# Mutating a nanobody against Listeriaceae thioredoxin

The target, thioredoxin from Listeriaceae: MTSIEIKSLEEFQNHMASEELVYVDFWKDNCPNCKMLDLSFQEFNNSAQAEKVKVLKVKLEEMGENFFFEQDIRQTPTLVLYKGGEELTRLNGFIPPNKIEEILEQNA

The starting nanobody, numbered sequentially along its chain: EVQLVESGGGLVQAGESLRLSCAASGSLSKYNSPGWYRQPPGKQREGVAAITSDNSTLYAESVKGRFAISKANAKNTVYLQMNSLRPEDTAVYYCKVRRGIVSYWGQGTQVTVSS

Structure prediction before any mutation:
């Protein structure tokens, strides 16, 4: 899977403008469940489904509290699936690899 | 593209109640996380209450038990019932909805609670 660290609002918007399926991982420093979600994505990357989705890594310390507020992010990590800029689902906290795959299959 | 118009604000005495309404210009069911936010004088905007995608409600700790958020999709309106108002509840109150990555805000309604 393609995994991209987002550094600006403009970059975020450009990726959201595509018709692709995009996971967004909203995360922060000092976040154990964020590290657990990273491990889930490492395992998910072994799946055939991993080629069907792009993952954007959006960091609180980089993008800012106001940006997270505007996206209704109330805890970290929050994982959101988008298609064509439309939100399909969101999940808070730790998400295991089989759930990442299941959500993708249900929305592919 | 959706327009949100708040109403129901005003000047009230401590202990009184107000009901805020937020009318949406389009179908409210197309939007996520309808919620109420406030900006107290000289402070940053803060969350007050929201309805999550699973229809549960979230409240700031300072308003739990006193405020209640609801929505009426048939009327494209979000409500905030504010009971037992205190002077520290004085703020401009905004409603907000989101679609995709875009948030839409109302222009706000002033609530002033005198002691």
């Amino acid at each position: 899977m393609t995994s991209i660290e987002i550094k600006s609002l403009e970059e975020f918007q450009n990726h959201m403008a595509s018709e692709e399926l995009v996971y967004v991982d909203f995360w922060k420093d000092n976040c154990p469940n964020c590290k657990m979600l990273d491990l889930s994505f490492q395992e998910f990357n072994n799946s055939a489904q991993a080629e069907k989705v792009k993952v954007l890594k959006v960091k609180l310390e980089e993008m800012g509290e106001n940006f997270f507020f505007e996206q209704d992010i109330r805890q970290t990590p929050t994982l959101v699936l988008y298609k064509g800029g439309e939100e399909l689902t969101r999940l808070n906290g730790f998400i295991p690899p089989n759930k990442i795959e299941e959500i993708l299959e249900q929305n592919a | 593209e959706v327009q949100l118009v708040e109403s129901g604000g005003g000047l009230v005495q401590a202990g009184e109640s107000l009901r805020l309404s937020c009318a949406a210009s389009g179908s409210l069911s197309k939007y996520n996380s309808p919620g109420w936010y406030r900006q107290p004088p000289g402070k940053q905007r803060e969350g007050v209450a929201a309805i999550t995608s699973d229809n549960s409600t979230l409240y700031a700790e300072s308003v739990k038990g006193r405020f209640a958020i609801s929505k009426a999709n048939a009327k494209n309106t979000v409500y905030l019932q504010m009971n037992s108002l205190r002077p520290e509840d004085t703020a401009v109150y905004y409603c907000k909805v989101r679609r995709g990555i875009v948030s839409y805000w109302g222009q706000g309604t002033q609530v002033t609670v005198s002691s």

All structures and outcomes here were computed, and none was measured in an experiment.

## Round 1: I101L

The nanobody mutation I101L, in CDR3, was predicted to weaken binding. In the parent, the best design so far, Ile101 lay against the target's Phe12, Met16 and Tyr82. The mutant could not be placed reliably. Leucine is similarly hydrophobic but branches differently, so shape may have mattered at this patch.

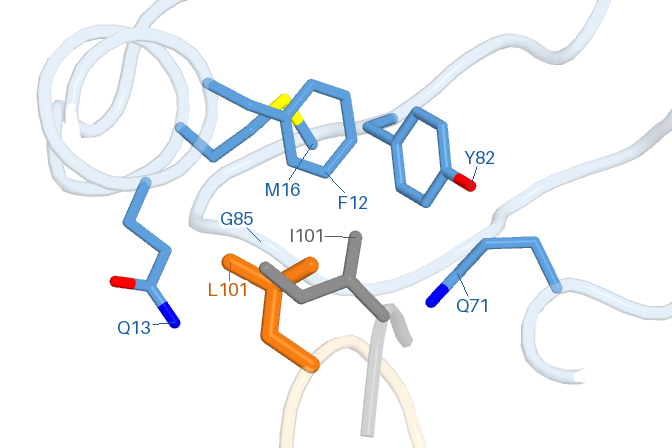
I101L beside the target's Phe12, Met16 and Tyr82, with the old side chain gray, the new one orange and target residues blue. Each close-up shows one of several predicted models, with close polar atoms joined by dashes; a bond that most other predictions lack is treated as absent in the text.

## Round 2: S103T

With S103T in CDR3, predicted affinity was lower. Ser103 had hydrogen-bonded to the target's Glu70, including its backbone. Threonine keeps the hydroxyl, but its extra methyl might have disturbed that geometry; the mutant's position was too uncertain to tell.

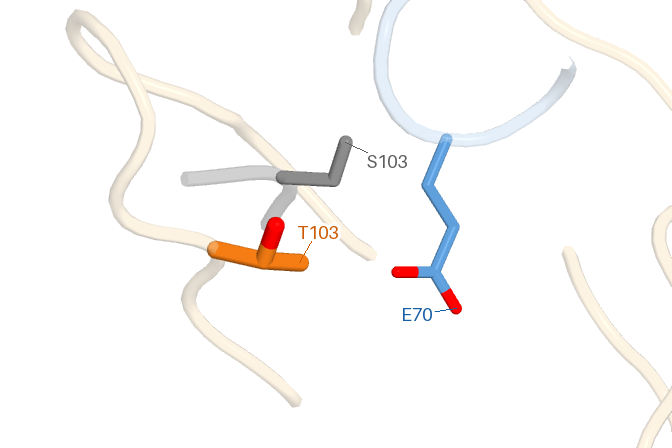
S103T and the target's Glu70.

## Round 3: K96G

K96G, also in CDR3, brought a predicted loss. Lys96 had formed a salt bridge with the target's Asp72 and hydrogen bonds to the backbone of Phe69 and Glu70. No dependable complex emerged, but glycine has no side chain to supply those interactions.

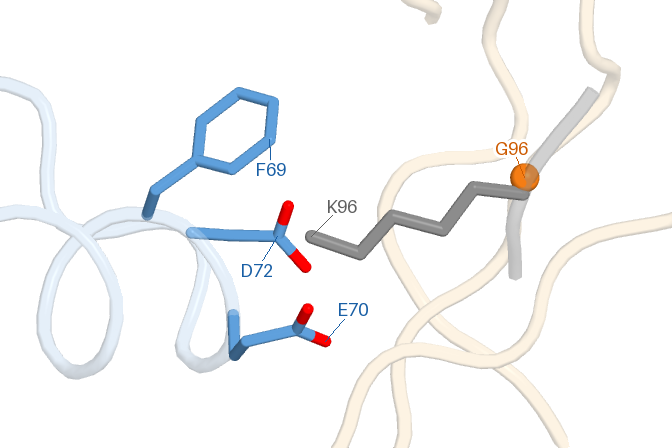
K96G laid onto the parent's pose, near the target's Phe69, Glu70 and Asp72.

## Round 4: R98H and I101Q

The modelled interaction got weaker with the CDR3 mutations R98H and I101Q. Arg98 had formed salt bridges with the target's Asp72 and Glu87, which a shorter, mostly neutral histidine would struggle to keep. Glutamine brought a polar group to Ile101's hydrophobic position. The binding mode was unresolved, and either mutation could have been responsible.

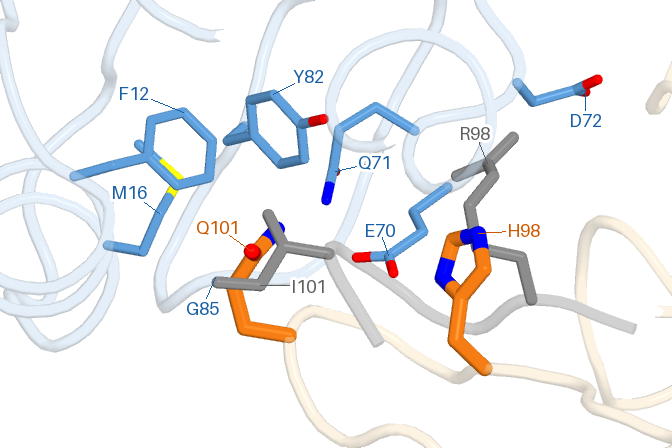
R98H and I101Q with the target's Phe12, Met16, Asp72 and Tyr82.

## Round 5: L58M and S103N

Together, L58M in CDR2 and S103N in CDR3 were predicted to strengthen binding. Leu58 had touched the target's Arg74, and the longer, flexible methionine reached Phe69 as well. Asn103 kept a hydrogen bond to the target's Glu70, though not to its backbone.

Elsewhere, the nanobody's Ser33 replaced Tyr37 in hydrogen-bonding to the target's Asp72, and framework Arg45 gained a backbone hydrogen bond with the target's Asn66. Lys96 lost its salt bridge and its bond to the target's Phe69. The wider nonpolar contact may have helped, but neither mutation was tested alone. This design became the parent.

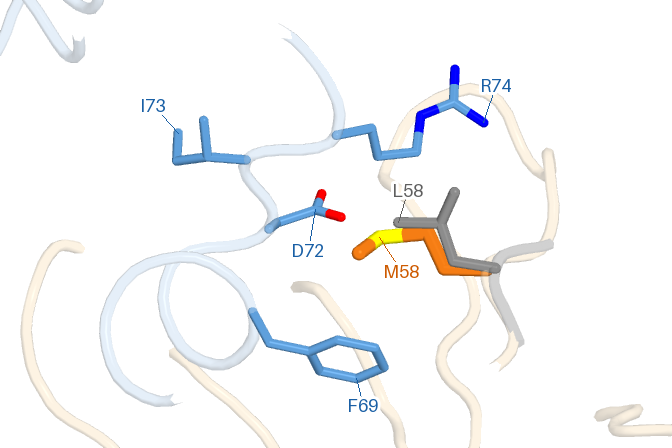
L58M, with the old nanobody laid onto the new pose, near the target's Phe69 and Arg74.

## Round 6: S33E and R99Y

A large predicted loss followed S33E in CDR1 and R99Y in CDR3. Glutamate put a negative charge where Ser33 had bonded to the target's acidic Asp72, while tyrosine removed the charge that had paired Arg99 with the target's Glu86. Both were plausible causes, although the mutant's placement was unreliable.

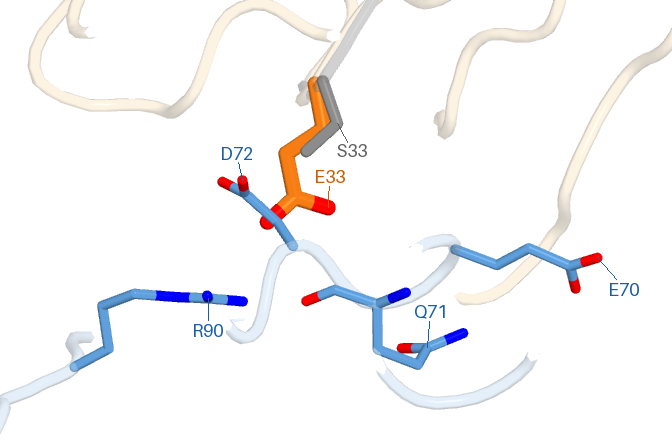
S33E laid onto the parent's pose, near the target's Asp72 and Arg90.

## Round 7: T52M and G100R

Predicted affinity was much lower with T52M in CDR2 and G100R in CDR3. Thr52 had rested against the target's Arg74, and Gly100 had skimmed Gln71, Tyr82 and the stretch from Gly85 to Glu87. Either larger side chain might have crowded the interface, but no trustworthy structure showed it.

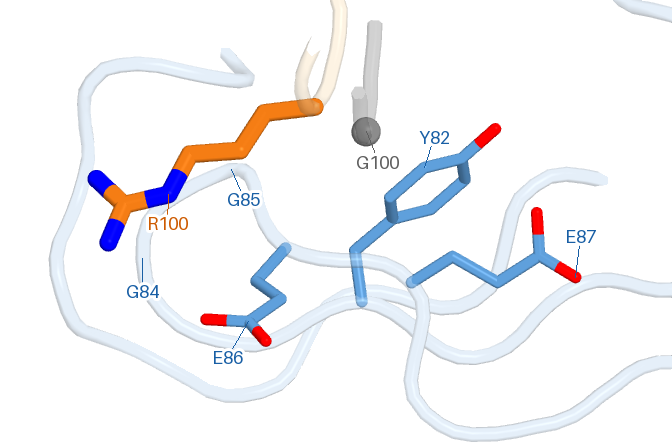
G100R beside the target's Tyr82, Gly85, Glu86 and Glu87.

## Round 8: G100K

G100K alone was predicted to weaken binding, and it left the docking uncertain. Lysine might seem a good partner for the target's nearby Glu86 and Glu87. The result suggested that glycine's small size or backbone freedom mattered more than an added positive charge.

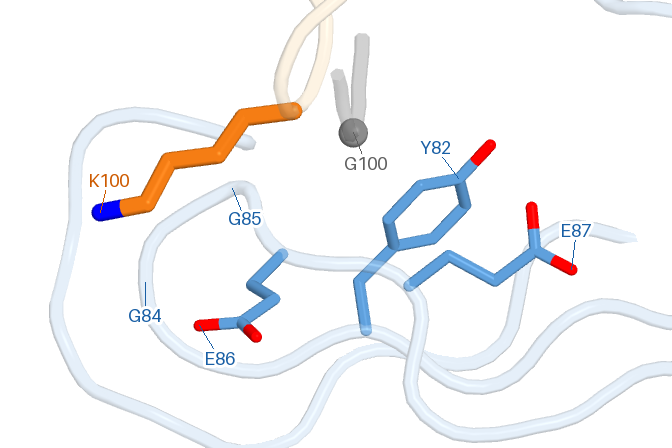
G100K beside the target's Tyr82, Glu86 and Glu87.

## Round 9: I101L and N103V

With I101L and N103V in CDR3, the modelled interaction got far weaker. Leucine had already been unfavorable at 101, where this parent's isoleucine met the target's Phe12, Gln13, Met16 and Tyr82. Valine's side chain could not replace Asn103's hydrogen bond to the target's Glu70. That may have deepened the loss, though the complex was poorly defined.

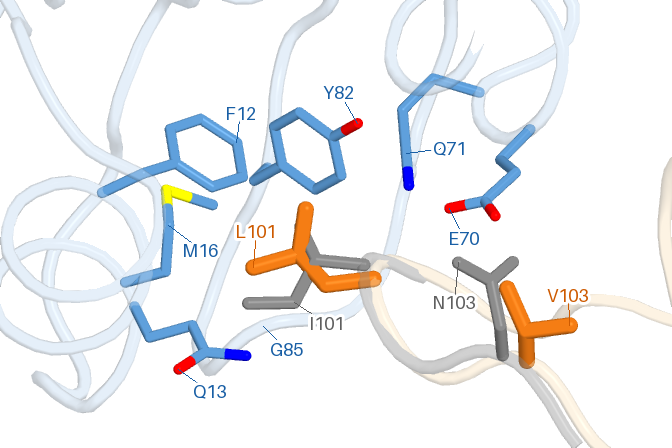
I101L and N103V with the target's Phe12, Met16, Glu70 and Tyr82.

## Round 10: T52R and N103S

Pairing T52R with N103S gave a predicted loss. Arg52 kept threonine's contact with the target's Arg74 and added a salt bridge to Asp72, but its charge sat near the target's positive Arg74 and Arg90. The restored Ser103 made no lasting contact, and the nanobody's Asp54 lost its salt bridge to Arg74. Repulsion and lost bonds may have outweighed the new ion pair.

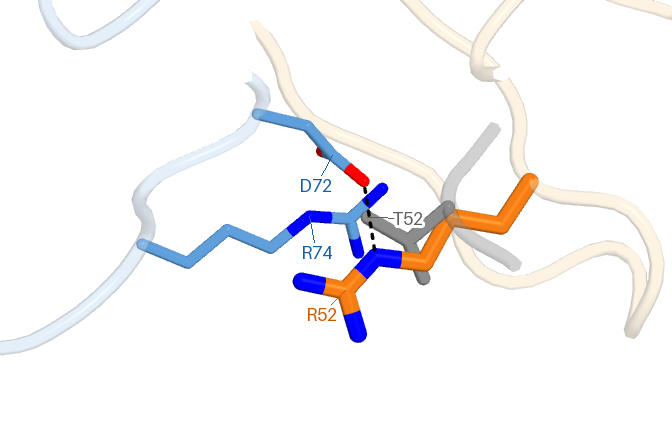
T52R with the target's Asp72 and Arg74.

## Round 11: R98K

Predicted affinity fell with R98K. Lysine kept the salt bridge to the target's Asp72 and hydrogen-bonded to Gln71, but no longer paired with Glu87. The nanobody's Arg99 also lost its bridge to the target's Glu86, and Ile101 its backbone bond to Gln71. Arginine's broad guanidinium group seemed better able to span the acidic residues.

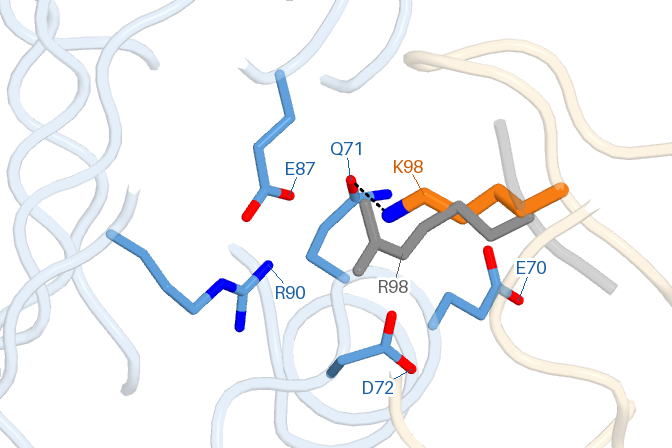
R98K among the target's Gln71, Asp72, Glu87 and Arg90.

## Round 12: M58Q and I101T

M58Q in CDR2 and I101T in CDR3 were jointly predicted to weaken binding. Met58 had leaned on the target's Phe69 and Arg74, and Ile101 on the patch around Phe12. Both replacements were more polar, probably a poor match for those partners, but the mutant's orientation remained unsettled.

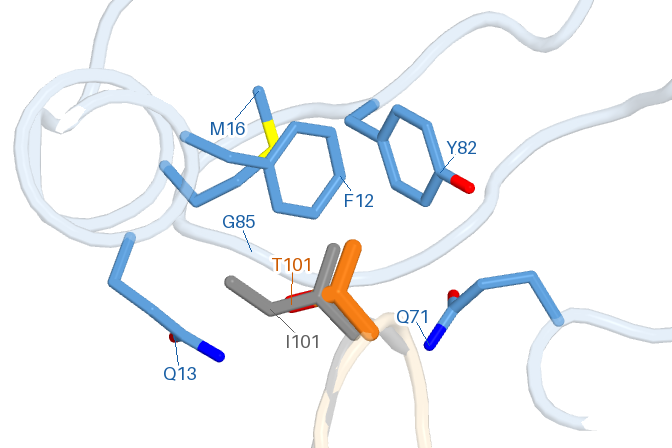
I101T near the target's Phe12, Met16 and Tyr82.

## Round 13: N32K and G100Y

The combination of N32K in CDR1 and G100Y in CDR3 produced a large predicted loss. Asn32 had made no consistent contact, while Gly100 had lightly brushed the target. No credible arrangement was found. Tyrosine's bulk was a likely culprit, though the lysine could have contributed.

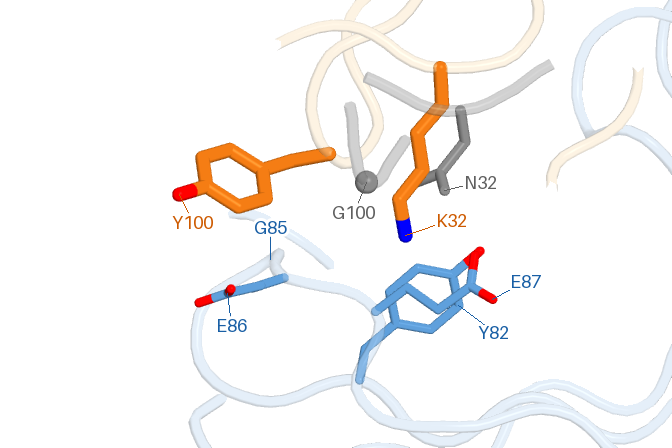
N32K and G100Y with the target's Tyr82, Glu86 and Glu87.

## Round 14: G100I

G100I was predicted to weaken binding greatly, and the mutant could not be positioned with confidence. Charged, aromatic and aliphatic replacements had now all featured in losses here. This CDR3 position apparently needed glycine's compactness or its access to unusual backbone angles.

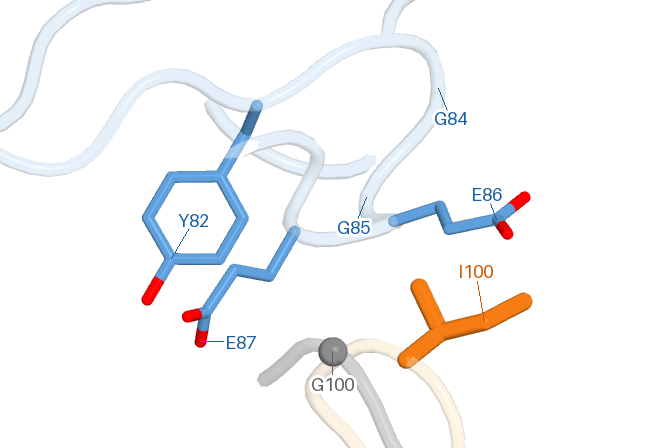
G100I beside the target's Tyr82, Gly85, Glu86 and Glu87.

## Round 15: N32D and S56A

N32D in CDR1 and S56A in CDR2 yielded a predicted gain. Unlike the asparagine, Asp32 grazed the target's Asp72, while Ala56 stayed in light contact with Arg74, as serine had. Ile101 lost its backbone hydrogen bond to the target's Gln71. These contacts did not explain the improvement. Both mutations were carried into the new parent.

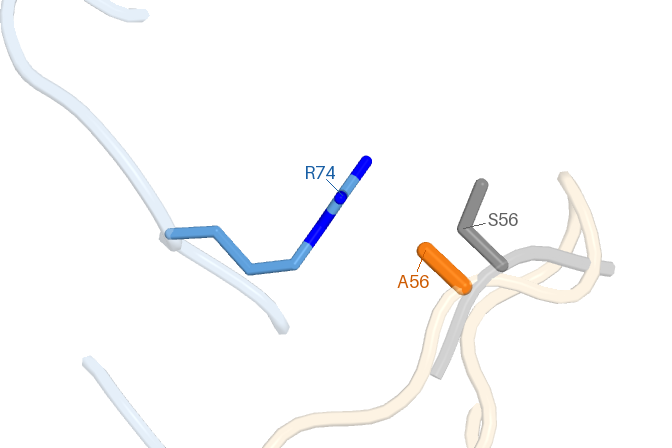
S56A and the target's Arg74.

## Round 16: P34V

The modelled interaction got much stronger with P34V in CDR1, and the mutation was kept. Neither proline nor valine held a steady contact with the target. Elsewhere, the nanobody's Gly47, Ala50 and Thr52 lost contacts with the target's Asn66, Phe69 and Arg74, respectively. The contacts offered no explanation, but valine restores a backbone NH and favors strand geometry, so it may have supported the fold beside Ser33.

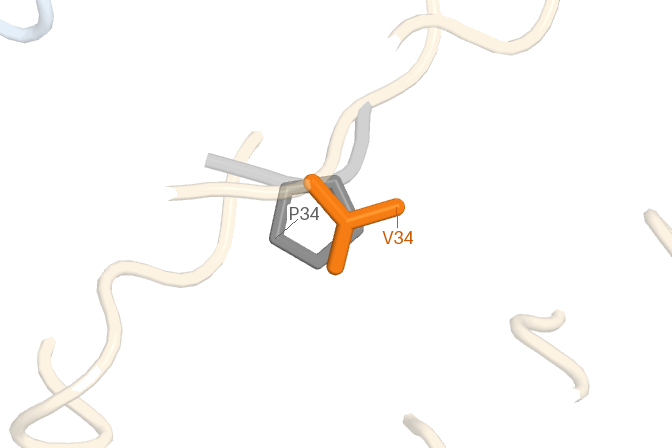
P34V, with no target residue close enough to be drawn.

## The resulting design

The best design carried N32D, P34V, S56A, L58M and S103N. Its predicted affinity was far higher than that of the starting nanobody, and its interface was modelled with confidence.

Its sequence: EVQLVESGGGLVQAGESLRLSCAASGSLSKYDSVGWYRQPPGKQREGVAAITSDNATMYAESVKGRFAISKANAKNTVYLQMNSLRPEDTAVYYCKVRRGIVNYWGQGTQVTVSS

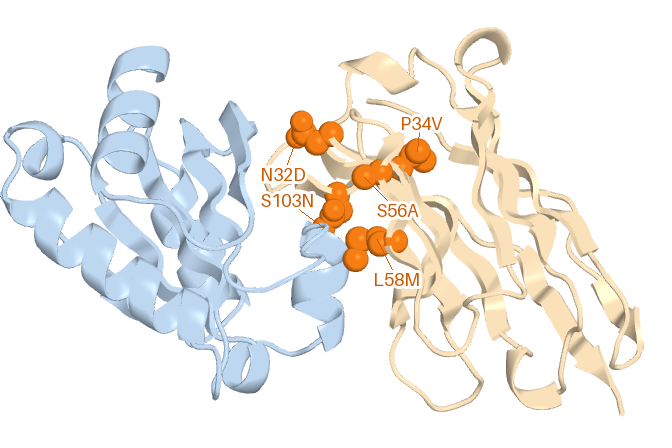
The whole complex, with the target pale blue, the nanobody pale orange and side chains that differ from the start as orange spheres.

## What this target wants from a binder

The predictions favored a CDR3 that matched both acidic and hydrophobic surfaces. Arginine at 98 paired with the target's Asp72 and Glu87, and arginine at 99 with Glu86. Glycine was preferred at 100, and isoleucine at 101 against the target's Phe12, Met16 and Tyr82. Lysine at 96 bonded to the backbone of the target's Glu70.

Outside CDR3, the favored design offered a small hydrogen-bond donor, Ser33, to the target's Asp72 and a flexible nonpolar Met58 to Phe69 and Arg74. Framework Tyr37 and Trp105 lay against the target's Glu70. Valine at 34 helped without steady contact, while Asp32, Ala56, Met58 and Asn103 were favored only as parts of paired mutations.

The predictions argued against any side chain tried at 100, glycine at 96, and even the conservative R98K, I101L and S103T. Less certainly, because they came in pairs, they disfavored long residues at 52, glutamate at 33, polar residues at 58 or 101, and losing the positive charge at 99.